The target was a VWA domain-containing protein from Fibrobacter.

Target sequence: MKELYVIVDVSGSMYAMGKPLIVGNILQTLSACEKLADETDRITVEKIQWDGSANEFESLIEKCNEKKTLLLTDAYSLADSCCKSRVIKDFIENSKDSLYLVLCGGDAMDVSAYKFFSSLNVVLAEDVLKTVEILMSQQDCSTEEEGW

Starting minibinder sequence: GKDYYYYLVISVLRKNKNGKIRFRRVFTAENIEREFTDDELDEYYDEASKKYPDGEIFILLFLRRR

Folding the sequences together gives this model.
Amino acid sequence: MKELYVIVDVSGSMYAMGKPLIVGNILQTLSACEKLADETDRITVEKIQWDGSANEFESLIEKCNEKKTLLLTDAYSLADSCCKSRVIKDFIENSKDSLYLVLCGGDAMDVSAYKFFSSLNVVLAEDVLKTVEILMSQQDCSTEEEGW
Amino acid sequence: GKDYYYYLVISVLRKNKNGKIRFRRVFTAENIEREFTDDELDEYYDEASKKYPDGEIFILLFLRRR
């Protein structure tokens, strides 16, 4: 069984400018992925809400450490948390193999804003399905040819 | 006009010959002036379903800043 953790930023900025639609579509898609993996390559999606505070994020690190994780955010609360907490900053800097930052709000960020997370894999929300494929393939430990 | 436009991505999700889940982005579209209509979404879905009959079709809708 493969586990995927999904941290959903539910802080105030995430309710503006179409971000709820983006997040909703991603969560629906991940639910469909669970259903398709029912026989030989089952995945389990664990959804966790994050209020945007550094204190709550520190608690989530214990659950998500070394687990494949998608972080759905517009990055504002994450950048603030990295400034307030060395624990969070260290987690972000050391999680490039397991943590993907999924930007939910291209209208709120230019390309330069998310570069301060250069130690993470940063992906656009429209690429979330490809990101899930990559994360799940890393857990397989098998060599396989990409195909249709 | 508006500070944003409507963006659509269609992805196909299916199992490959090894039983592993794979997906690809197969179509994108933009609407600068208005939302996509339900009829347009149905047509996009139907066309993708015909082209990829063994796959699950996902339509992802976004607002993008101009």

All structures and binding outcomes described here were predicted by computation, and none was measured in an experiment.

## Round 1: Position 63

L63D put an acid in the binder's third strand. The starting design had no reliable pose, so L63 had no assignable partners. Predicted binding was essentially unchanged. The variant also lacked a dependable pose, and the starting design remained the parent.

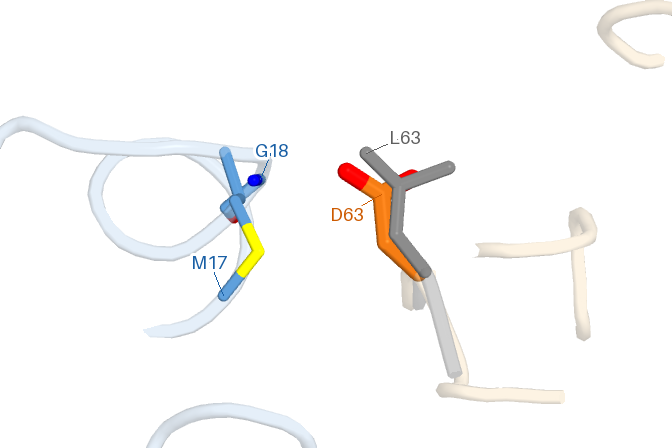
L63D near target M17 and G18, with the old side chain gray, the new one orange and target residues blue. Only one of the repeated predictions is pictured each time, with dashes for its possible hydrogen bonds; the description keeps to bonds found in a majority of the models.

## Round 2: Positions 21 and 62

I21L and F62L exchanged hydrophobic residues in the second and third strands, neither with known contacts. Predicted affinity increased, and the variant became the parent. A defined pose emerged, with binder L21 against target D41 and L62 against target I22, A125 and E126. Leucine may have fitted better at either site.

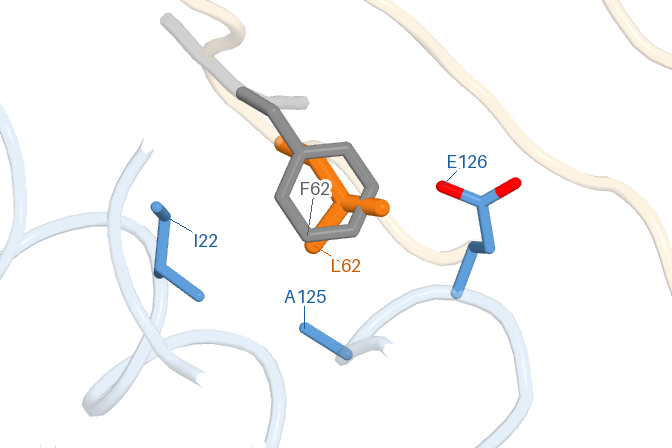
F62L with target I22, A125 and E126.

## Round 3: Positions 24, 61 and 63

R24K, L61F and L63F altered binder residues that had, respectively, packed against target W148, made a backbone hydrogen bond to N25 and touched G18. The variant came out behind in the prediction and was dropped. K24 still met W148, F61 lay against target L21, and F63 reached M17 and G18. However, the N25 bond disappeared, as did binder K15's salt bridges to D38 and D41. The larger rings may have shifted the binder.

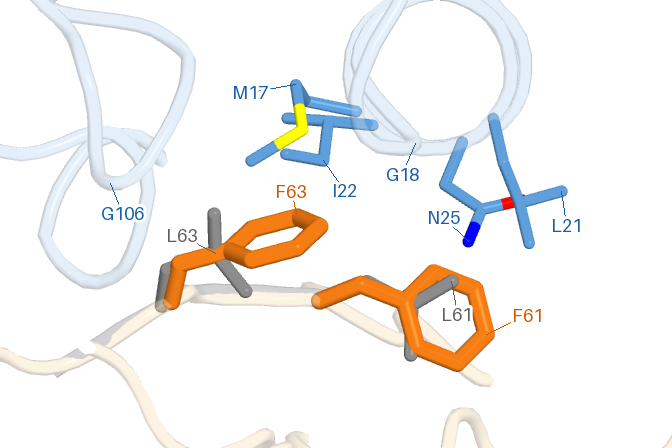
L63F and L61F with target M17, G18, L21, I22, N25 and G106, the old binder laid onto the new pose.

## Round 4: Positions 18, 20 and 64

The binder received N18K, K20I and R64Y. Loop residue N18 had no steady partner, while K20 and R64 formed salt bridges with target D140 and E126, respectively. Predicted binding was improved, and all three were carried forward. K18 remained free and I20 only grazed target S137, but Y64 packed against E126 and hydrogen-bonded to its side chain and backbone. This combination may have outweighed the lost salt bridges.

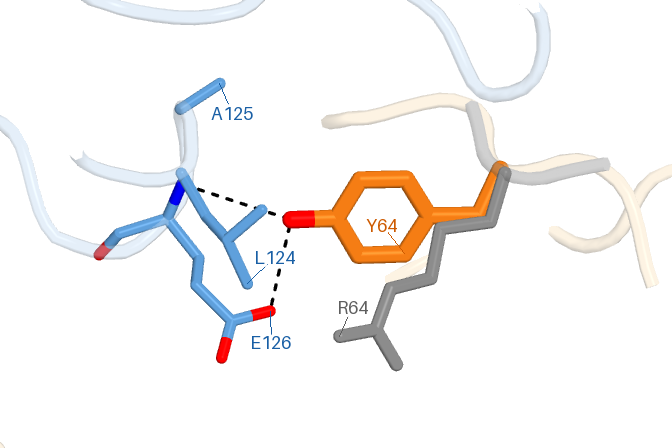
R64Y with target L124, A125 and E126.

## Round 5: Positions 21, 25 and 65

L21Y, R25Y and R65H came next. In the parent, L21 rested on target D41, R25 formed salt bridges with E126 and D127, and R65 touched D107. Predicted affinity decreased sharply, so the parent stayed. No reliable pose remained. Removing the positive charge facing the acidic pair was one plausible cause, and crowding by Y21 another.

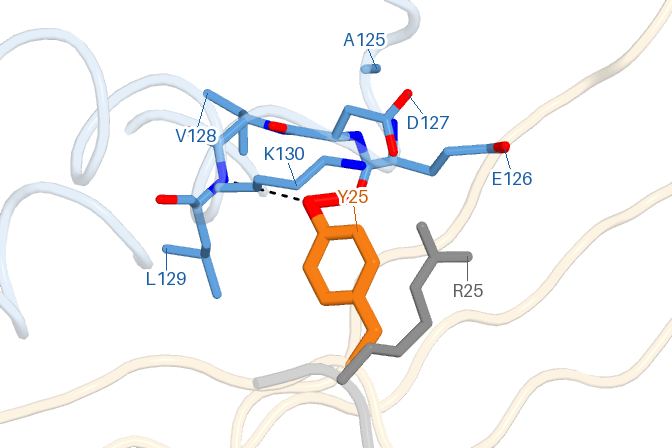
R25Y with target A125, E126, D127, V128, L129 and K130.

## Round 6: Positions 6 and 17

Y6D replaced a first-strand residue with no steady target contact, and K17D a loop residue that brushed target E146. Predicted binding was reduced, and neither was kept. The aspartates engaged the target no more than their predecessors, while binder K15 lost its salt bridge to D41 and Y64 its bond to the E126 backbone. Added negative charge may have suited this acidic target poorly.

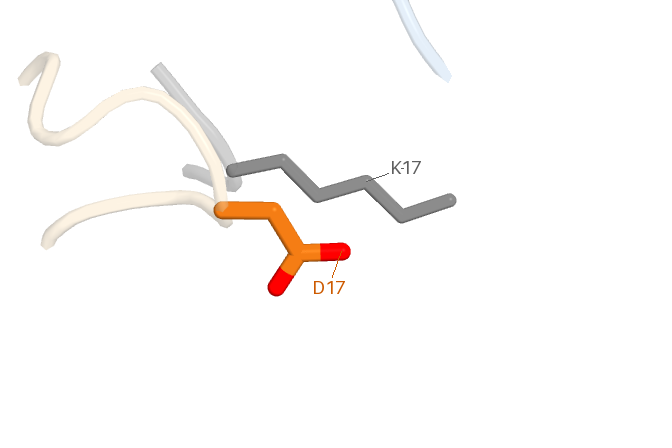
K17D, with the old binder laid onto the new pose and no target residue close enough to draw.

## Round 7: Positions 15, 23 and 25

K15Y, F23M and R25K were combined. Binder K15 had paired with target D38 and D41, and R25 with E126 and D127. F23 had packed on L129 and made a backbone hydrogen bond to E133. The variant fell far behind in the prediction and was discarded, with no dependable pose. Lysine preserved the charge at 25 but perhaps not arginine's hydrogen-bonding geometry, though either accompanying substitution could have been responsible.

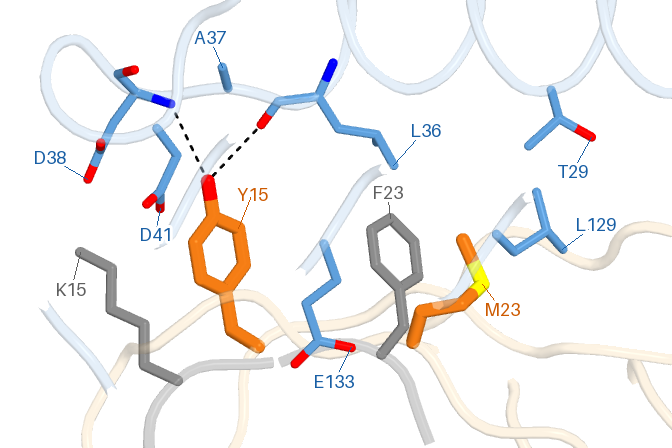
F23M and K15Y with target T29, L36, A37, D38, D41, L129 and E133.

## Round 8: Positions 13, 23 and 58

L13I, F23V and F58V placed a beta-branched residue in each strand. Binder L13 had touched target L36, F23 had met L129 and E133, and F58 had covered T29, A32, C33 and L129. The variant came out ahead in the prediction and became the parent. I13 now spanned A32, C33 and L36, while V58 retained T29 and L129. V23 packed on L129 and E133, keeping its backbone bond. Removing the rings probably made room for I13, and beta-branched residues generally favor strands.

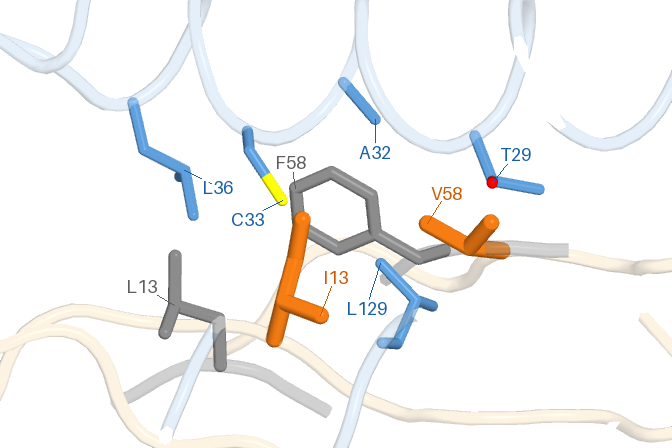
F58V and L13I with target T29, A32, C33, L36 and L129.

## Round 9: Positions 17, 22 and 64

The substitutions were K17Y, R22N and Y64W. Binder K17 had no steady partner, and Y64 packed against and hydrogen-bonded to target E126. R22 formed a salt bridge with E145, bonded to the G147 backbone and lay against W148. Predicted binding was greatly reduced, and the parent was retained. The variant could not be placed reliably. Asparagine lacked arginine's reach and charge, and tryptophan lacked tyrosine's hydroxyl, so either loss could have mattered.

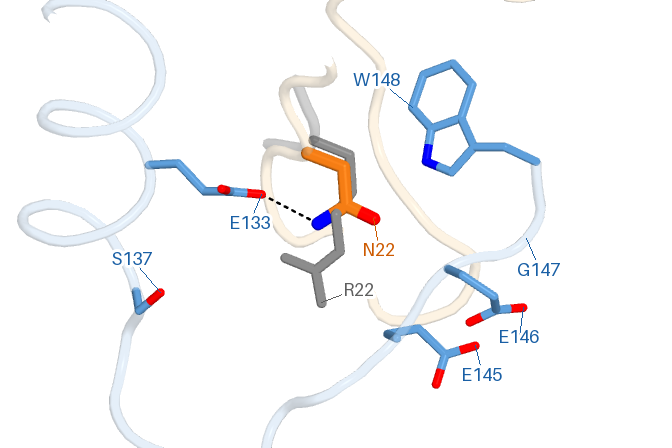
R22N with target E133, S137, E145, E146, G147 and W148.

## Round 10: Positions 12, 23 and 24

V12D, V23R and R24F changed two binder residues that packed on target W148, V12 and R24, along with V23, which met L129 and E133. A large decrease in predicted affinity ruled the variant out. No credible pose was found. Charges at two formerly hydrophobic sites may have been costly to bury.

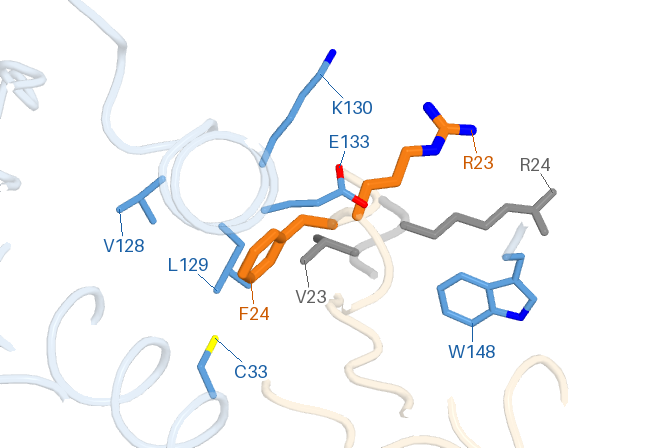
V23R and R24F with target C33, V128, L129, K130, E133 and W148, the variant laid onto the earlier design's pose.

## Round 11: Positions 15, 23 and 62

K15L, V23E and L62F were tried together. Binder K15 had packed on target L36 and bonded to the backbones of L36 and D41. V23 had contacted L129 and E133, and L62 had contacted I22, A125 and E126. Predicted affinity decreased, leaving the parent in place. L15 kept only the L36 packing, and F62 had the same partners as leucine. E23 added contact with K130 but brought its negative charge close to E133, a likely source of repulsion.

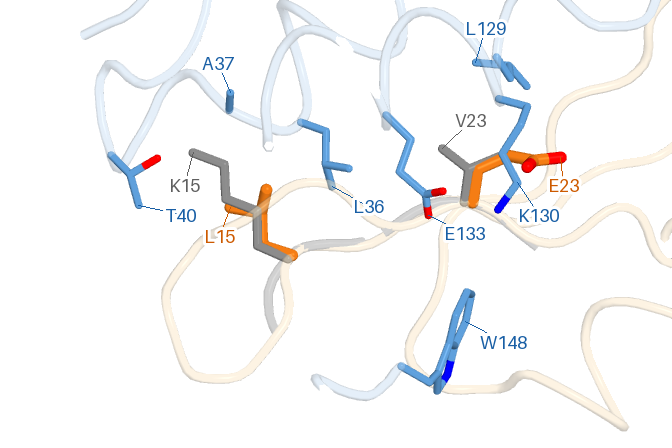
V23E and K15L with target L36, A37, T40, L129, K130, E133 and W148.

## Round 12: Positions 21, 61 and 62

L21K, L61D and L62K made three binder leucines charged. L21 had touched target I43, L61 had made a backbone hydrogen bond to N25, and L62 had packed on I22, A125 and E126. The prediction put the variant far behind, and it was dropped. It had no reliable pose, probably because charged groups could not replace the nonpolar packing, and aspartate is also a poor strand former.

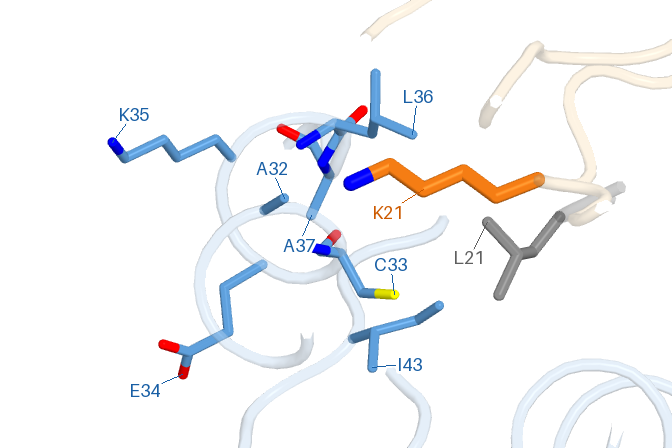
L21K with target A32, C33, E34, K35, L36, A37 and I43, the variant laid onto the earlier design's pose.

## Round 13: Positions 52 and 58

Y52M changed a binder loop residue that skimmed target W148, and V58L enlarged one resting on T29 and L129. Predicted binding was reduced, so the parent stood. M52 packed on W148 and L58 additionally reached A32, but binder I13 lost A32 and L60 lost T29. The larger residue at 58 seemed to compete with its neighbors, consistent with round 8.

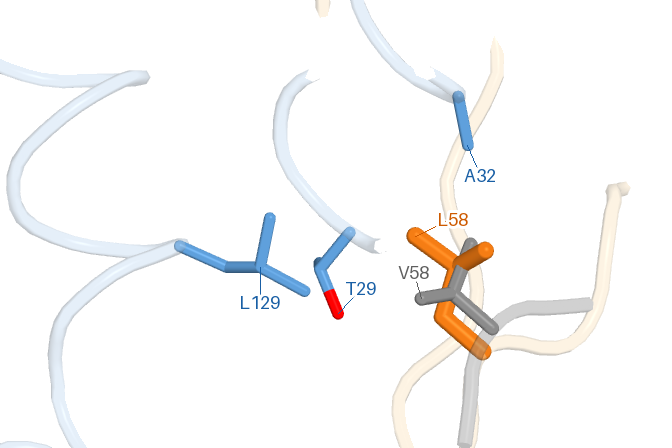
V58L with target T29, A32 and L129.

## Round 14: Position 12

V12A alone shortened a first-strand side chain that packed against target W148. Predicted affinity increased, and the variant became the parent. A12 still touched W148, and binder Y52 now packed there too, although R25, L60 and Y64 lost interactions with target E126. The smaller side chain may have let the indole settle more comfortably among its binder neighbors.

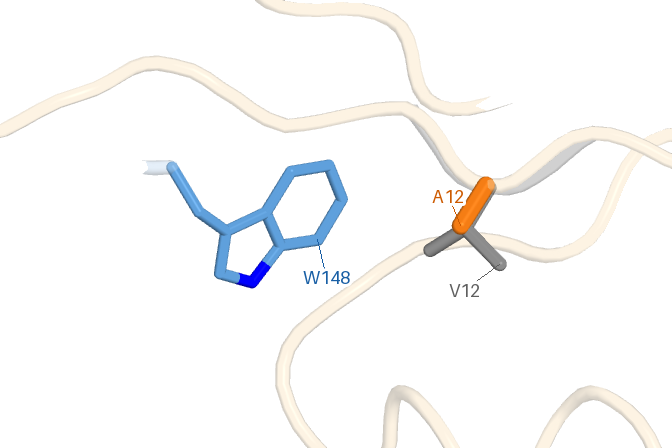
V12A with target W148.

## Round 15: Positions 12, 15 and 16

A12M, K15P and N16D all fell in the first strand. Binder A12 touched target W148, K15 packed on L36 and D38 and bonded to the D41 backbone, and N16 grazed E145 and W148. This variant came out behind in the prediction and was not kept. P15 retained only L36, M12 and D16 had no steady partners, and binder Y52 lost its packing on W148. Methionine may have been too long, and proline may have distorted the strand.

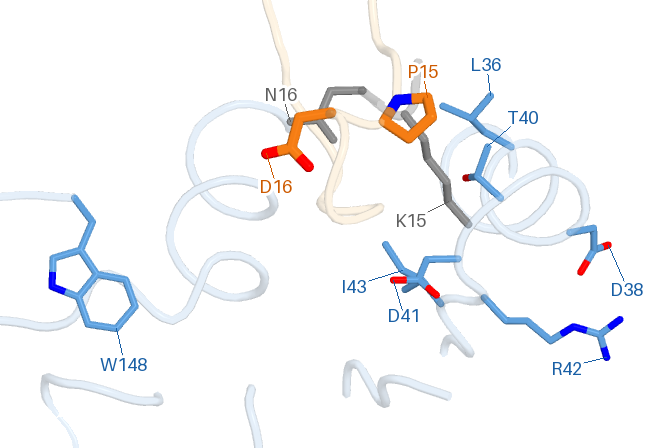
K15P and N16D with target L36, D38, T40, D41, R42, I43 and W148.

## Round 16: Positions 15, 33 and 63

The binder received K15L, E33D and L63P. K15 had contacted target L36, D38 and D41, loop residue E33 had no steady partner, and L63 had touched target L21. Predicted binding was improved, and all three were carried forward. L15 packed on L36, D33 stayed free, and P63 met target L21 and I22. Nearby, binder Y64 gained packing on I22 and G105, and R65 on M17. Proline may have seated the strand's end better. The shared K15L also suggested that round 11 had suffered from its other substitutions.

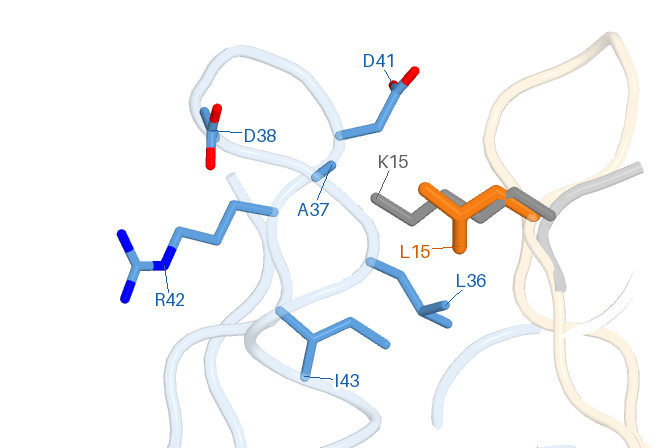
K15L with target L36, A37, D38, D41, R42 and I43.

## Round 17: Positions 13, 24 and 54

I13V, R24F and D54N followed. Binder I13 had covered target A32, C33, L36 and L129, and D54 had packed on W148. R24, though near the like-charged K130, had formed a salt bridge with E133, bonded to the G147 backbone and lain against W148. Predicted affinity decreased, and the parent was kept. V13 reached only L36, F24 only W148, and N54 scarcely met W148. Lost hydrophobic coverage and lost polar bonds probably both contributed.

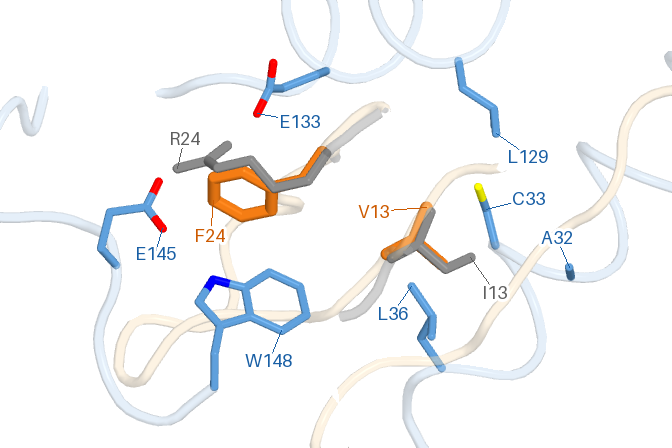
I13V and R24F with target A32, C33, L36, L129, E133, E145 and W148.

## Round 18: Positions 16 and 20

N16T replaced a binder residue that brushed target E146 and W148, and I20Y one that packed on S137 and D140. Predicted binding was about the same, and the parent remained. T16 had no steady partner. Y20 added packing on Q139 and a hydrogen bond to its backbone, while binder I13 lost L129. These changes may have offset one another.

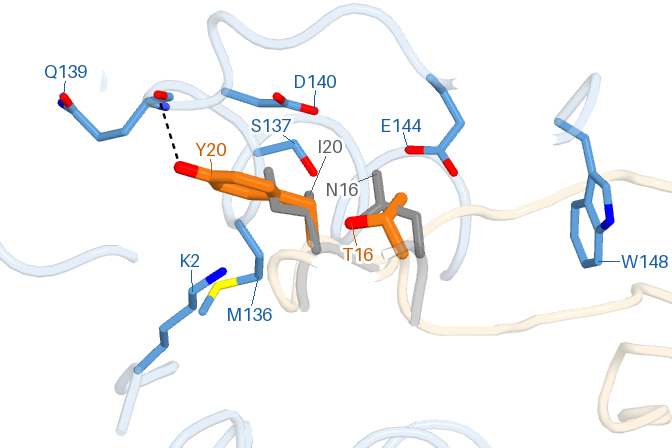
I20Y and N16T with target K2, M136, S137, Q139, D140, E144 and W148.

## What the predictions favored

The best design came from round 16. It had a confidently modelled interface and came out far ahead of the start in predicted binding.

Final sequence: GKDYYYYLVISAIRLNKKGILRVRRVFTAENIDREFTDDELDEYYDEASKKYPDGEIVILLLPYRR

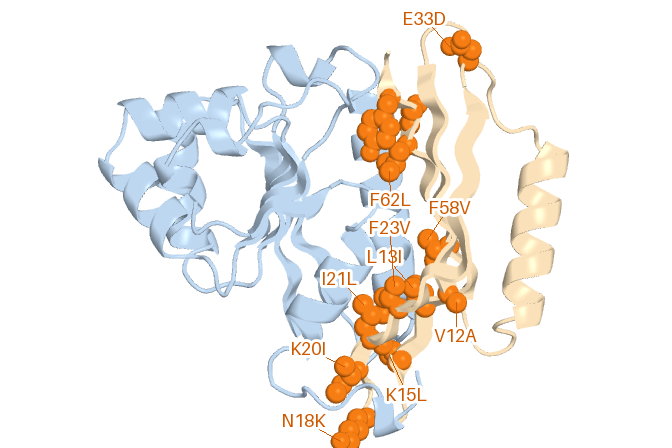
The final complex, with the target pale blue, the binder pale orange and side chains that differ from the start as orange spheres.

Most substitutions came in groups, so the preferences at individual positions were largely inferred. Against the target's helices, the predictions favored compact aliphatic side chains. Binder I13, L21, V23 and V58 shared the surface formed by target T29, A32, C33, L36, I43, L129 and V132. Binder L60, L62, P63 and Y64 continued the packing across target L21, I22, N25, I26 and A125. Backbone hydrogen bonds tied binder V23 to E133 and L61 to N25.

Around target W148, the predictions favored a small residue at binder position 12, where alanine gave the only improvement traced to a single substitution, with R14, R22, R24, Y52 and D54 also packing on the tryptophan. Arginine appeared to suit positions 24 and 25, facing target E133 and D127, and every variant that replaced either fell behind.

The predictions argued against charges at binder positions 12, 21, 23, 61 and 62, extra acids near the target's acidic tail, and side chains larger than valine at 58. They favored residues that left their neighbors room to pack, since a new contact offered little when it displaced an existing one.